Mutating a nanobody against a bacterial DUF1905 domain-containing protein

Target, a DUF1905 domain-containing protein: MIDLNYEFEAELWPYYFQTAVEGPAPATPWVFLTMPAEASDEIRFFKKTRTGFGSVKLTITIGATTWKTSGFPSKEHNAFIIPVKKDVRKAEGITLGDRVAVQVHVALDPF

Starting nanobody, numbered sequentially along the chain: DVQLQASGGGSVQAGGSLRLSCVASQNILDFLEMGWYRQVPGSQRERVALIFLDDGRVAGSVEGRFTISRDNAKNSIYLQMNNLKPEDSAVYYCRALSDDVYWGQGTQVTVSS

Backbone model:
């Protein structure tokens, strides 16, 4: 088990579906934050040697709220992006465009 | 290398049902988005159904007839298609997004009147 811990500030931004095709419109904007590139690089390195590629399970703390979610790889951001659920945003009184202090814990599973 | 294998297409009379399956070579919880797209010759490809995180949606034109679902144990998503109409005839593709976009092979759906 590898335990990684990060502290950083991040801006909350709206996820919009980019579509060159017709189809259902996104229901409501999902809210994300972006991990720093260096933290993302370290996580990708350890995932590659242990659990492969893809998303990573995270324990996130903003203010007084701690919850579990996933970080998803993004080529556009060259980093993991993390969804910030509505109930967390309501509990912490935060909204799109806010910069927030974030603590992230990553426990990478054994083989 | 992510692989997506779509299946379940075929021919059916109008009013019939089909269930499409898409099996992923990796854990499907690792994808930010998964969905079903369809295309007829000479038309733009359209998104028919989408699962984004835990939120599943279908296009308005198929609402009430099509349902998207996910089975984590089988690394699969499904498109249940009921009350099929001739205009639903198309090649159906599954798509997944993680670090990159991945497409499955198409499966033909043909609905005869």
């Amino acid at each position: 088990m590898i335990d990684l811990n990060y502290e950083f500030e991040a801006e909350l931004w709206p996820y919009y579906f980019q579509t060159a095709v017709e189809g259902p419109a996104p229901a409501t904007p999902w809210v994300f934050l972006t991990m720093p590139a260096e933290a993302s690089d370290e996580i990708r390195f350890f995932k590659k040697t242990r659990t492969g590629f893809g998303s990573v399970k995270l324990t996130i703390t903003i203010g007084a709220t701690t919850w579990k979610t996933s970080g998803f790889p993004s080529k556009e951001h060259n980093a993991f992006i993390i969804p910030v659920k509505k109930d967390v945003r309501k509990a912490e009184g935060i909204t799109l465009g806010d910069r927030v202090a974030v603590q992230v814990h990553v426990a990478l599973d054994p083989f | 290398d992510v692989q997506l294998q779509a299946s379940g297409g075929g021919s059916v009379q109008a009013g019939g049902s089909l269930r499409l399956s898409c099996v992923a070579s990796q854990n499907i919880l690792d994808f930010l988005e998964m969905g079903w797209y369809r295309q007829v010759p000479g038309s733009q490809r359209e998104r028919v159904a989408l699962i984004f995180l835990d939120d599943g949606r279908v296009a308005g034109s198929v609402e009430g007839r099509f349902t998207i679902s996910r089975d984590n144990a089988k690394n699969s998503i499904y498109l249940q298609m009921n009350n099929l109409k001739p205009e639903d005839s198309a090649v159906y593709y599954c798509r997944a997004l993680s670090d990159d976009v991945y497409w499955g092979q198409g499966t033909q759906v043909t609905v005869s009147s």

All structures and outcomes here were predicted by computer, and none was tested experimentally.

1. The S98->G variant's predicted grip on the target was far looser than that of the starting design, which remained the template. S98, in CDR3, had only grazed target P73, yet the variant could not be placed reliably. Glycine makes a backbone more flexible, but so faint a contact did not explain a loss this large.

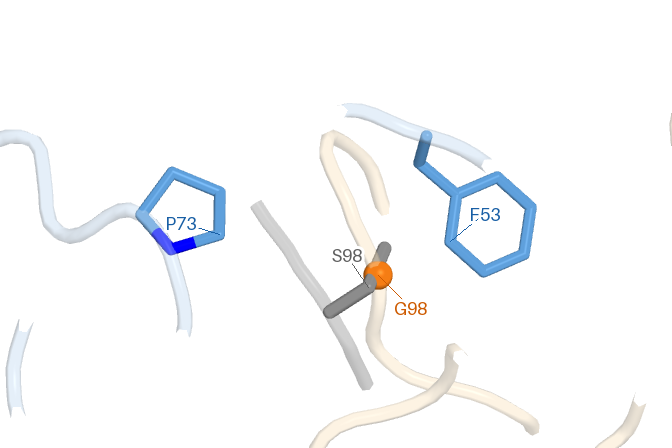
S98->G with target F53 and P73, showing the old side chain in gray, the new one in orange and target residues in blue. Throughout, dashed lines are the polar contacts of just the one model drawn; some don't hold up in repeat predictions, and the text doesn't count them.

2. E33->M/F52->V/V58->L brought a predicted gain in complex formation and became the template. In CDR1, E33 had hydrogen-bonded to target Y15, whereas methionine lay against target Y15 and W30. In CDR2, F52 had covered target Y15, W30 and F32; the smaller valine kept only W30, and L58 newly brushed target F17. Binder R57 gained a hydrogen bond to the backbone of target P29, while binder L53 left target F72. A flexible, nonpolar methionine plausibly suited this aromatic patch, though the mutations were not tested separately.

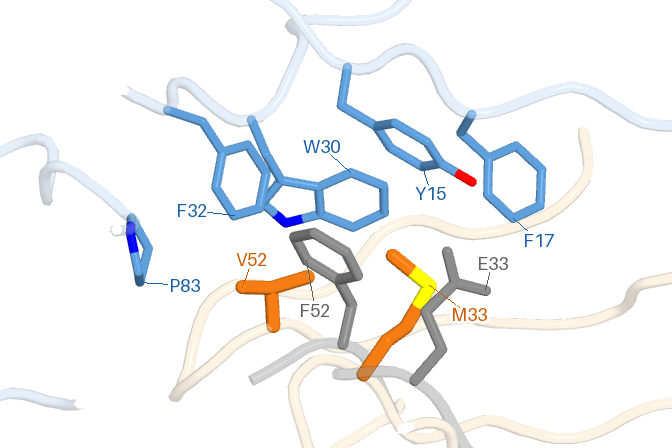
F52->V and E33->M with target Y15, F17, W30, F32 and P83.

3. Modelled engagement of the target by the Q26->N/F31->W/V52->P variant waned sharply, and the template stayed. In CDR1, Q26 had rested on target F53 and F31 had skimmed target F72, while V52 had met target W30. No dependable arrangement emerged for the variant. Shortening the glutamine, enlarging the ring or constraining CDR2 with proline could each have been responsible.

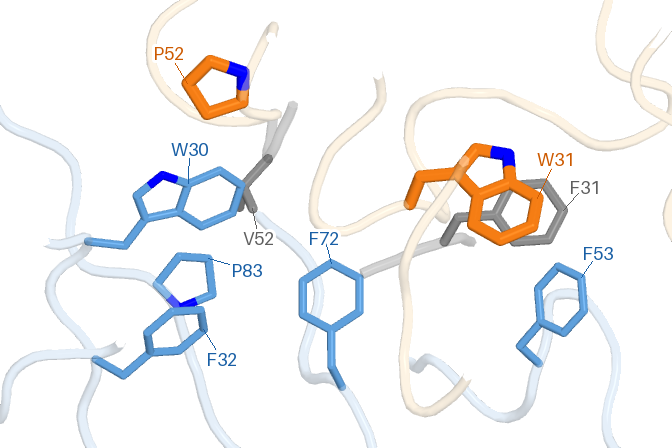
V52->P and F31->W with target W30, F32, F53, F72 and P83.

4. With S98->G, now made on the round 2 template, predicted binding came out weaker, and the mutation was dropped. Serine's faint contact with target P73 gave way to an equally faint one between glycine and target F53, against which binder D99 also settled. These contacts offered no clear reason for the loss. It was milder than in round 1, suggesting that the surrounding sequence mattered.

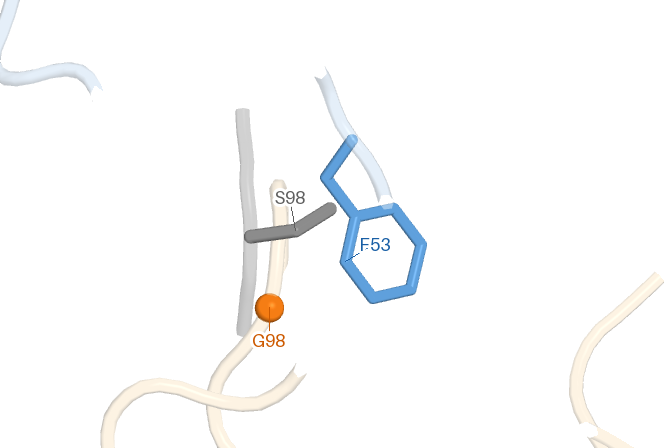
S98->G with target F53.

5. For D55->Y, computed binding was much lower, so the template was kept. D55, in CDR2, had lain against target W30 and made a backbone hydrogen bond to it. With tyrosine, the position of the nanobody became uncertain. A backbone bond can in principle survive a side-chain swap, so the bulky ring may have disturbed the loop shape that presented it.

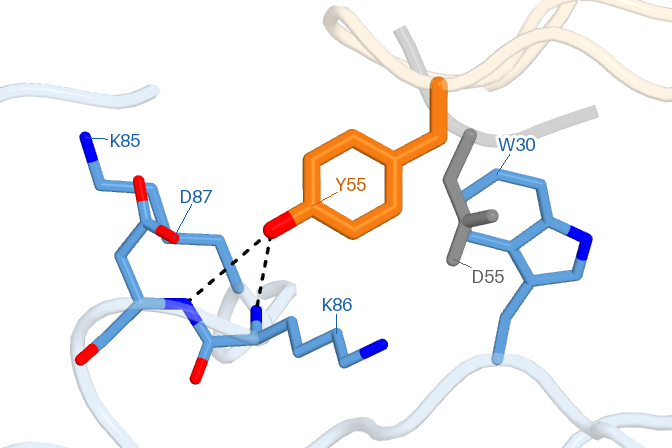
D55->Y with target W30, K85, K86 and D87.

6. The A59->L/S98->I/Y102->M mutations badly hurt predicted binding and were discarded. A59, in CDR2, had sat against target F17, while S98 and Y102 in CDR3 had lightly touched target P73 and F53, respectively. The variant had no trustworthy fit. Leucine may have been too large for alanine's place, but either CDR3 mutation could also have contributed.

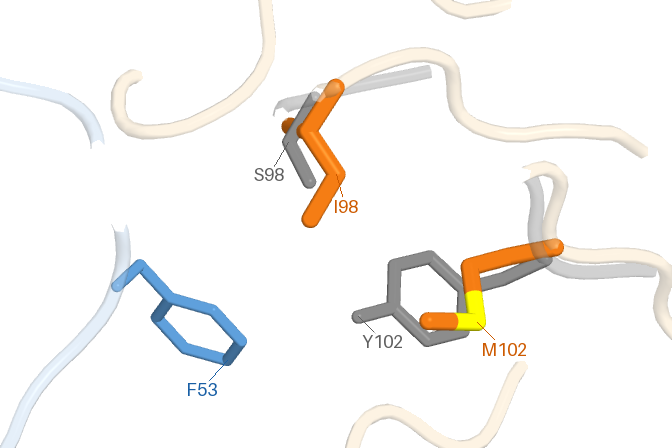
S98->I and Y102->M with target F53, the variant overlaid on the template's pose.

7. The R57->F variant's modelled hold on the target was far looser than the template's, and it was set aside. R57, in CDR2, had stretched along target F17, T28 and W30 and hydrogen-bonded to the backbone of target T28 and P29. No convincing complex was found with phenylalanine. Arginine combines a long hydrocarbon stem with a tip that donates hydrogen bonds; a phenyl ring offers only nonpolar surface, which probably explained the loss.

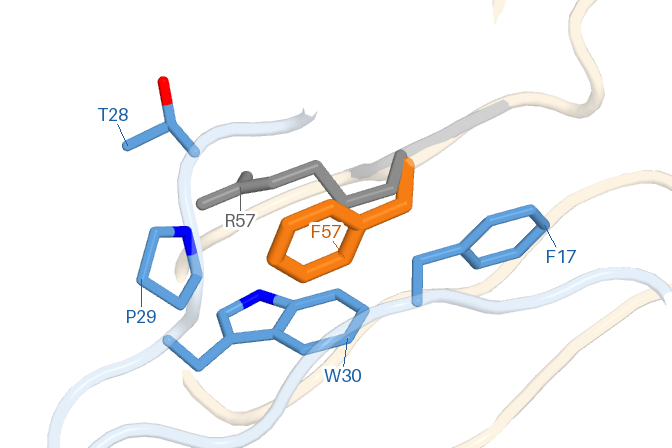
R57->F with target F17, T28, P29 and W30, the variant overlaid on the template's pose.

8. I51->T/R57->Q/A59->V caused a large predicted loss in complex formation, leaving the template in place. All lay in CDR2, where I51 had grazed target W30, R57 had bonded to the target backbone and A59 had met target F17. The variant's placement was unreliable. Glutamine can donate hydrogen bonds but lacks arginine's reach and charge, a possible cause that could not be separated from the other mutations.

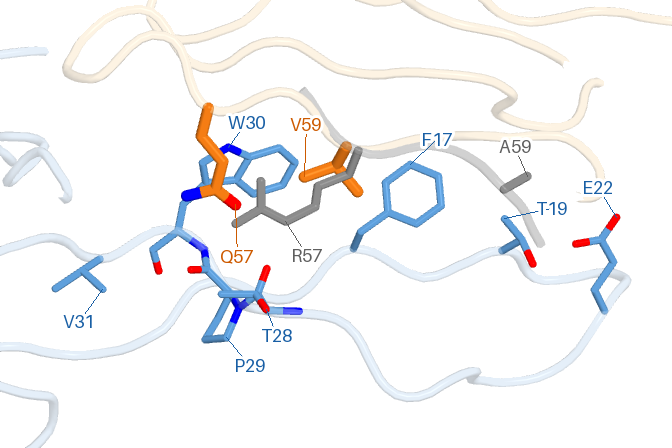
R57->Q and A59->V with target F17, T19, E22, T28, P29, W30 and V31, the variant overlaid on the template's pose.

9. Predicted engagement by the L50->Y variant fell steeply, and leucine was retained. Tyrosine at this CDR2 position touched target F17 and W30 just as leucine had, but the nanobody shifted. Binder M33 and L97 gained target F17, and binder L53 gained target F72. Meanwhile M33 left target Y15, binder R57 left target F17, and binder D55 lost its backbone bond to target W30. The larger ring apparently fitted only by displacing its neighbours.

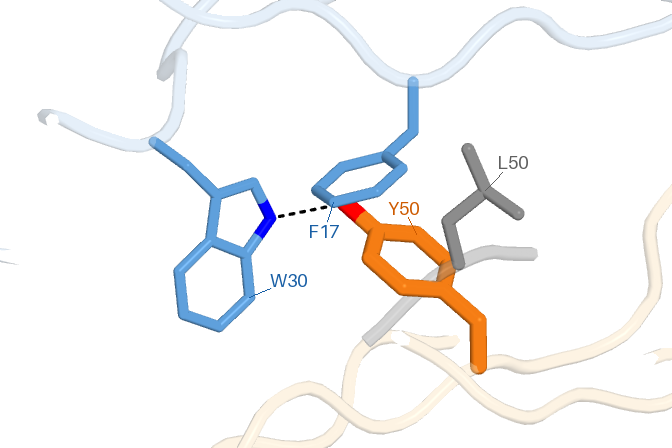
L50->Y with target F17 and W30.

10. With L29->F/M33->D/L53->I, modelled binding came out weaker than for the template, which was kept. In CDR1, L29 had skimmed target S70 and F72, and phenylalanine added only glancing contact with target S55 and K57. Position 53 moved from target P83 to F72, and binder V52 gained target Y15 and F32. D33 traded methionine's nonpolar contact with target Y15 and W30 for a hydrogen bond to Y15, like the original glutamate's. Together with round 2, this hinted that nonpolar cover suited the patch better, without isolating the effect.

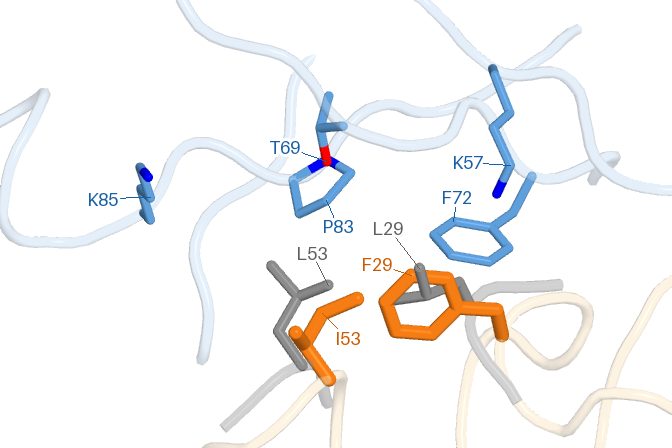
L53->I and L29->F with target K57, T69, F72, P83 and K85.

11. For L32->M, predicted binding was higher, and the variant became the template. Leucine at this CDR1 position had contacted target F32 and F72; methionine kept both and also reached target Y15. In CDR3, D99 settled against target P73 and K75 and D100 formed a salt bridge with K75, while binder R57 lost touch with target T28. The longer, unbranched side chain probably adapted better to the aromatic rings.

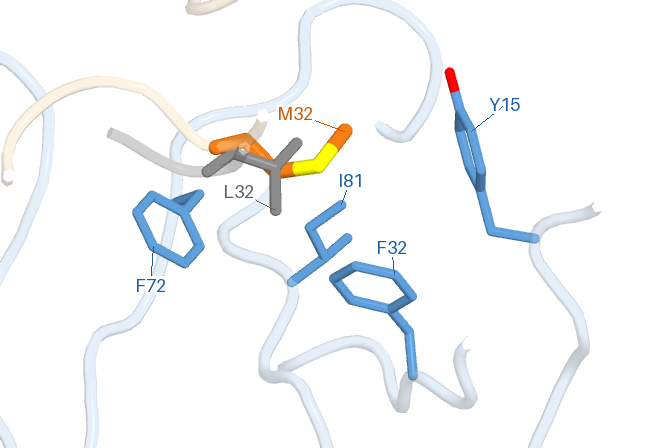
L32->M with target Y15, F32, F72 and I81.

12. The M32->E/S98->F/D99->L mutations were roughly neutral for predicted binding and were not adopted. E32 gave up target Y15 and F32, kept F72 and hydrogen-bonded to target S70. F98 replaced serine's faint contacts with firmer ones to target Y15, S74 and I81, while L99 kept target P73 but lost K75. The nanobody shifted: its V2 reached target F53, its M33 moved from target Y15 and W30 to F32 and F72, and its R57 left target F17. Gains and losses seemed to cancel.

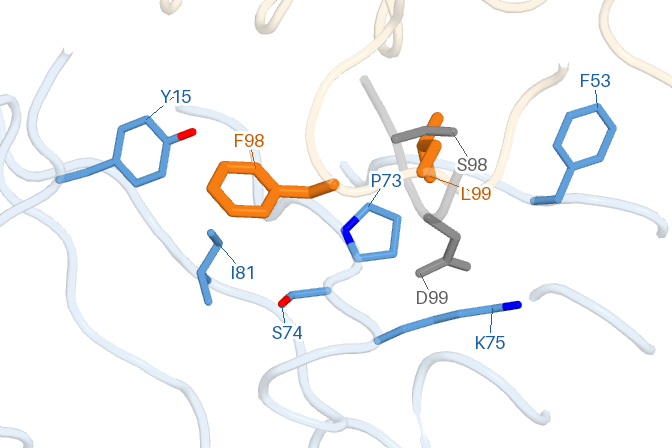
S98->F and D99->L with target Y15, F53, P73, S74, K75 and I81.

13. The D30->M/V52->I/L58->W variant's computed grip was far looser, so the round 11 template stood. D30, in CDR1, had leaned on target F53 and hydrogen-bonded to target S55. V52 had met target W30, and L58 had brushed target F17. The variant could not be positioned with any certainty. Methionine removed a polar partner and the other mutations added bulk, so several causes were possible.

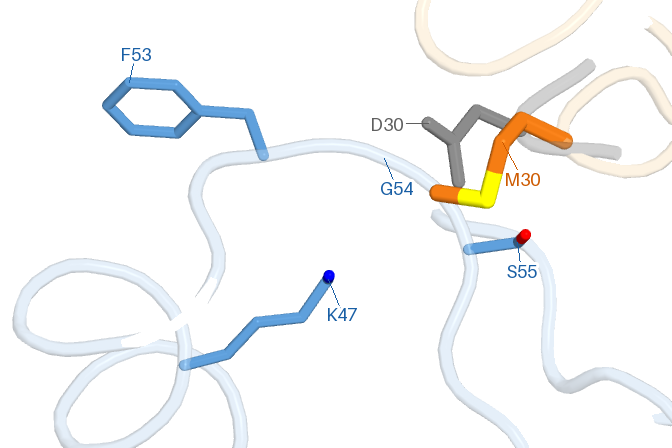
D30->M with target K47, F53, G54 and S55.

14. L50->M led to a large predicted loss in complex formation and was rejected. Methionine kept leucine's contacts with target F17 and W30 and added Y15. However, binder M32 exchanged target Y15 for I81, and framework residue R47 lost its hydrogen bond to the backbone of target F17. As with tyrosine in round 9, a longer side chain here seemed to unsettle nearby contacts.

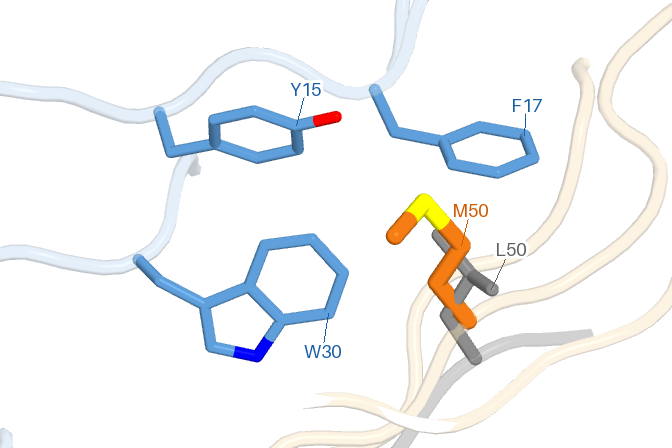
L50->M with target Y15, F17 and W30.

15. Modelled engagement by the V52->T/R57->Q/D99->W variant dropped heavily, and the template was unchanged. Threonine put a hydroxyl where valine had met target W30, glutamine shortened the side chain that had bonded to target T28 and P29, and tryptophan replaced the small acid beside target P73 and K75. No credible complex resulted. This fitted a need for R57, although the other mutations clouded the inference.

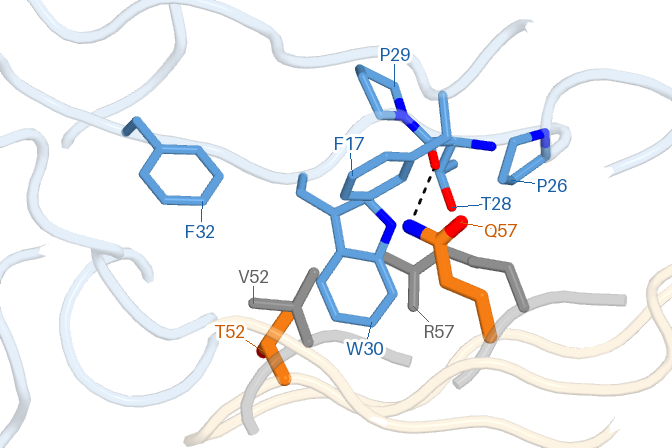
R57->Q and V52->T with target F17, P26, T28, P29, W30 and F32.

16. With M33->F/L53->P/D99->E, predicted binding came out far weaker than for the template, which was retained. F33 added target F32 to methionine's contacts with Y15 and W30. E99 stayed against target P73, and its contact with K75 became a backbone hydrogen bond. P53 kept target F72 but lost P83, and binder D55 lost its backbone bond to target W30. Proline may have distorted CDR2, though it was not tested alone.

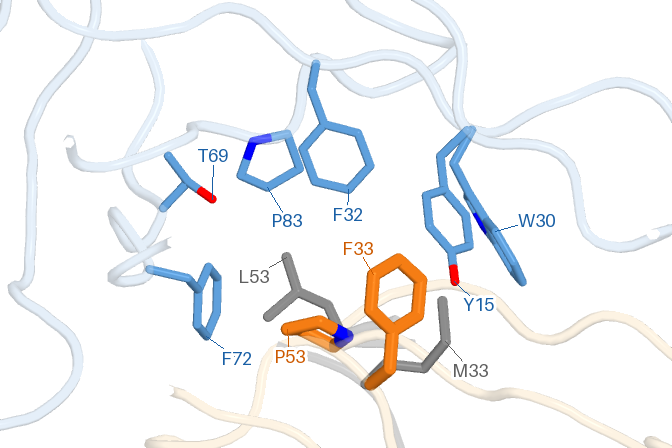
M33->F and L53->P with target Y15, W30, F32, T69, F72 and P83.

17. For L97->E/S98->G/D99->N, all in CDR3, computed binding was higher, and the variant became the template. E97 lost leucine's slight contact with target Y15, G98 only skimmed target P73, and N99 kept P73 but released target K75. The nanobody shifted, bringing its V2 and I28 against target F53. Binder D30 exchanged its hydrogen bond to target S55 for contact with target K57, and binder M32 left target Y15 and F32. The gain probably came from this repositioning, since the mutated residues added no contacts. S98->G alone had lowered predicted binding on earlier templates, so its effect may have depended on its neighbours.

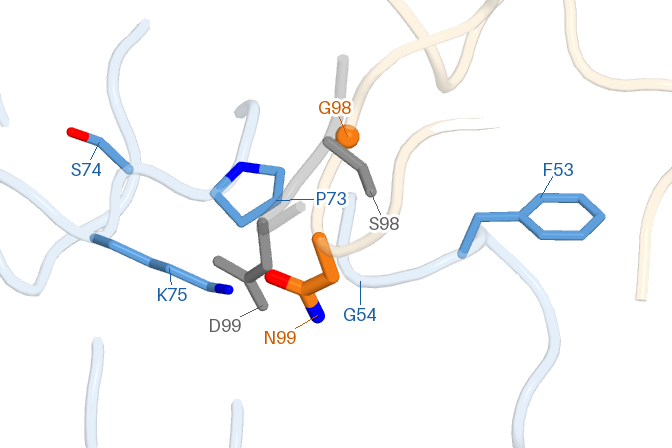
D99->N and S98->G with target F53, G54, P73, S74 and K75.

The round 17 design was the best overall, with a confidently modelled interface and far stronger predicted binding than the start. It carried L32->M/E33->M/F52->V/V58->L/L97->E/S98->G/D99->N.

Final nanobody: DVQLQASGGGSVQAGGSLRLSCVASQNILDFMMMGWYRQVPGSQRERVALIVLDDGRLAGSVEGRFTISRDNAKNSIYLQMNNLKPEDSAVYYCRAEGNDVYWGQGTQVTVSS

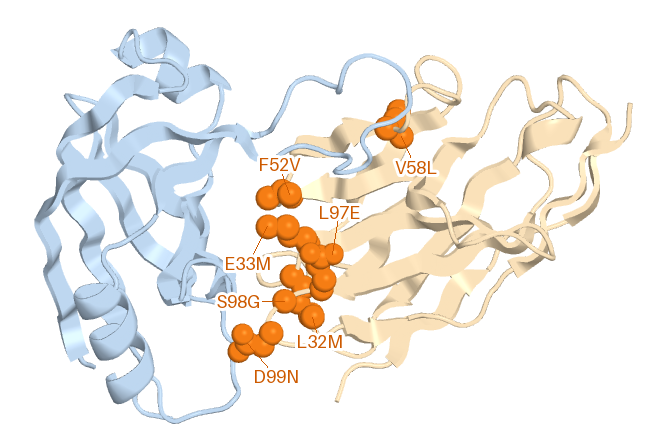
The final complex, with the target in pale blue, the nanobody in pale orange and side chains that differ from the start as orange spheres.

The predictions favored a binder that covered the target's aromatic residues with modestly sized nonpolar side chains and anchored itself through backbone hydrogen bonds. Around target F17 and W30, they favored leucine at binder position 50, a small aspartate at 55 and arginine at 57, which bonded to the backbone of target T28 and P29. Binder R47 and A59 also met target F17. Target Y15, F32, F72 and P83 were covered by binder M33, V52 and L53, although these choices were never tested singly.

On the other side, binder V2, Q26, I28, F31 and M32 gathered around target F53, and the acidic binder D30 formed a salt bridge with target K57. Methionine was preferred to leucine at position 32, though its partners later changed. CDR3 contributed little direct contact beyond N99 against target P73.

The predictions argued against tyrosine or methionine at binder position 50, tyrosine at 55, replacing R57, and introducing glycine at 98 on its own. More tentatively, they disfavored proline in CDR2, larger residues at 59 and an acid at 33. Extra contacts at a mutated position did not reliably improve predicted binding when neighbouring hydrogen bonds were lost.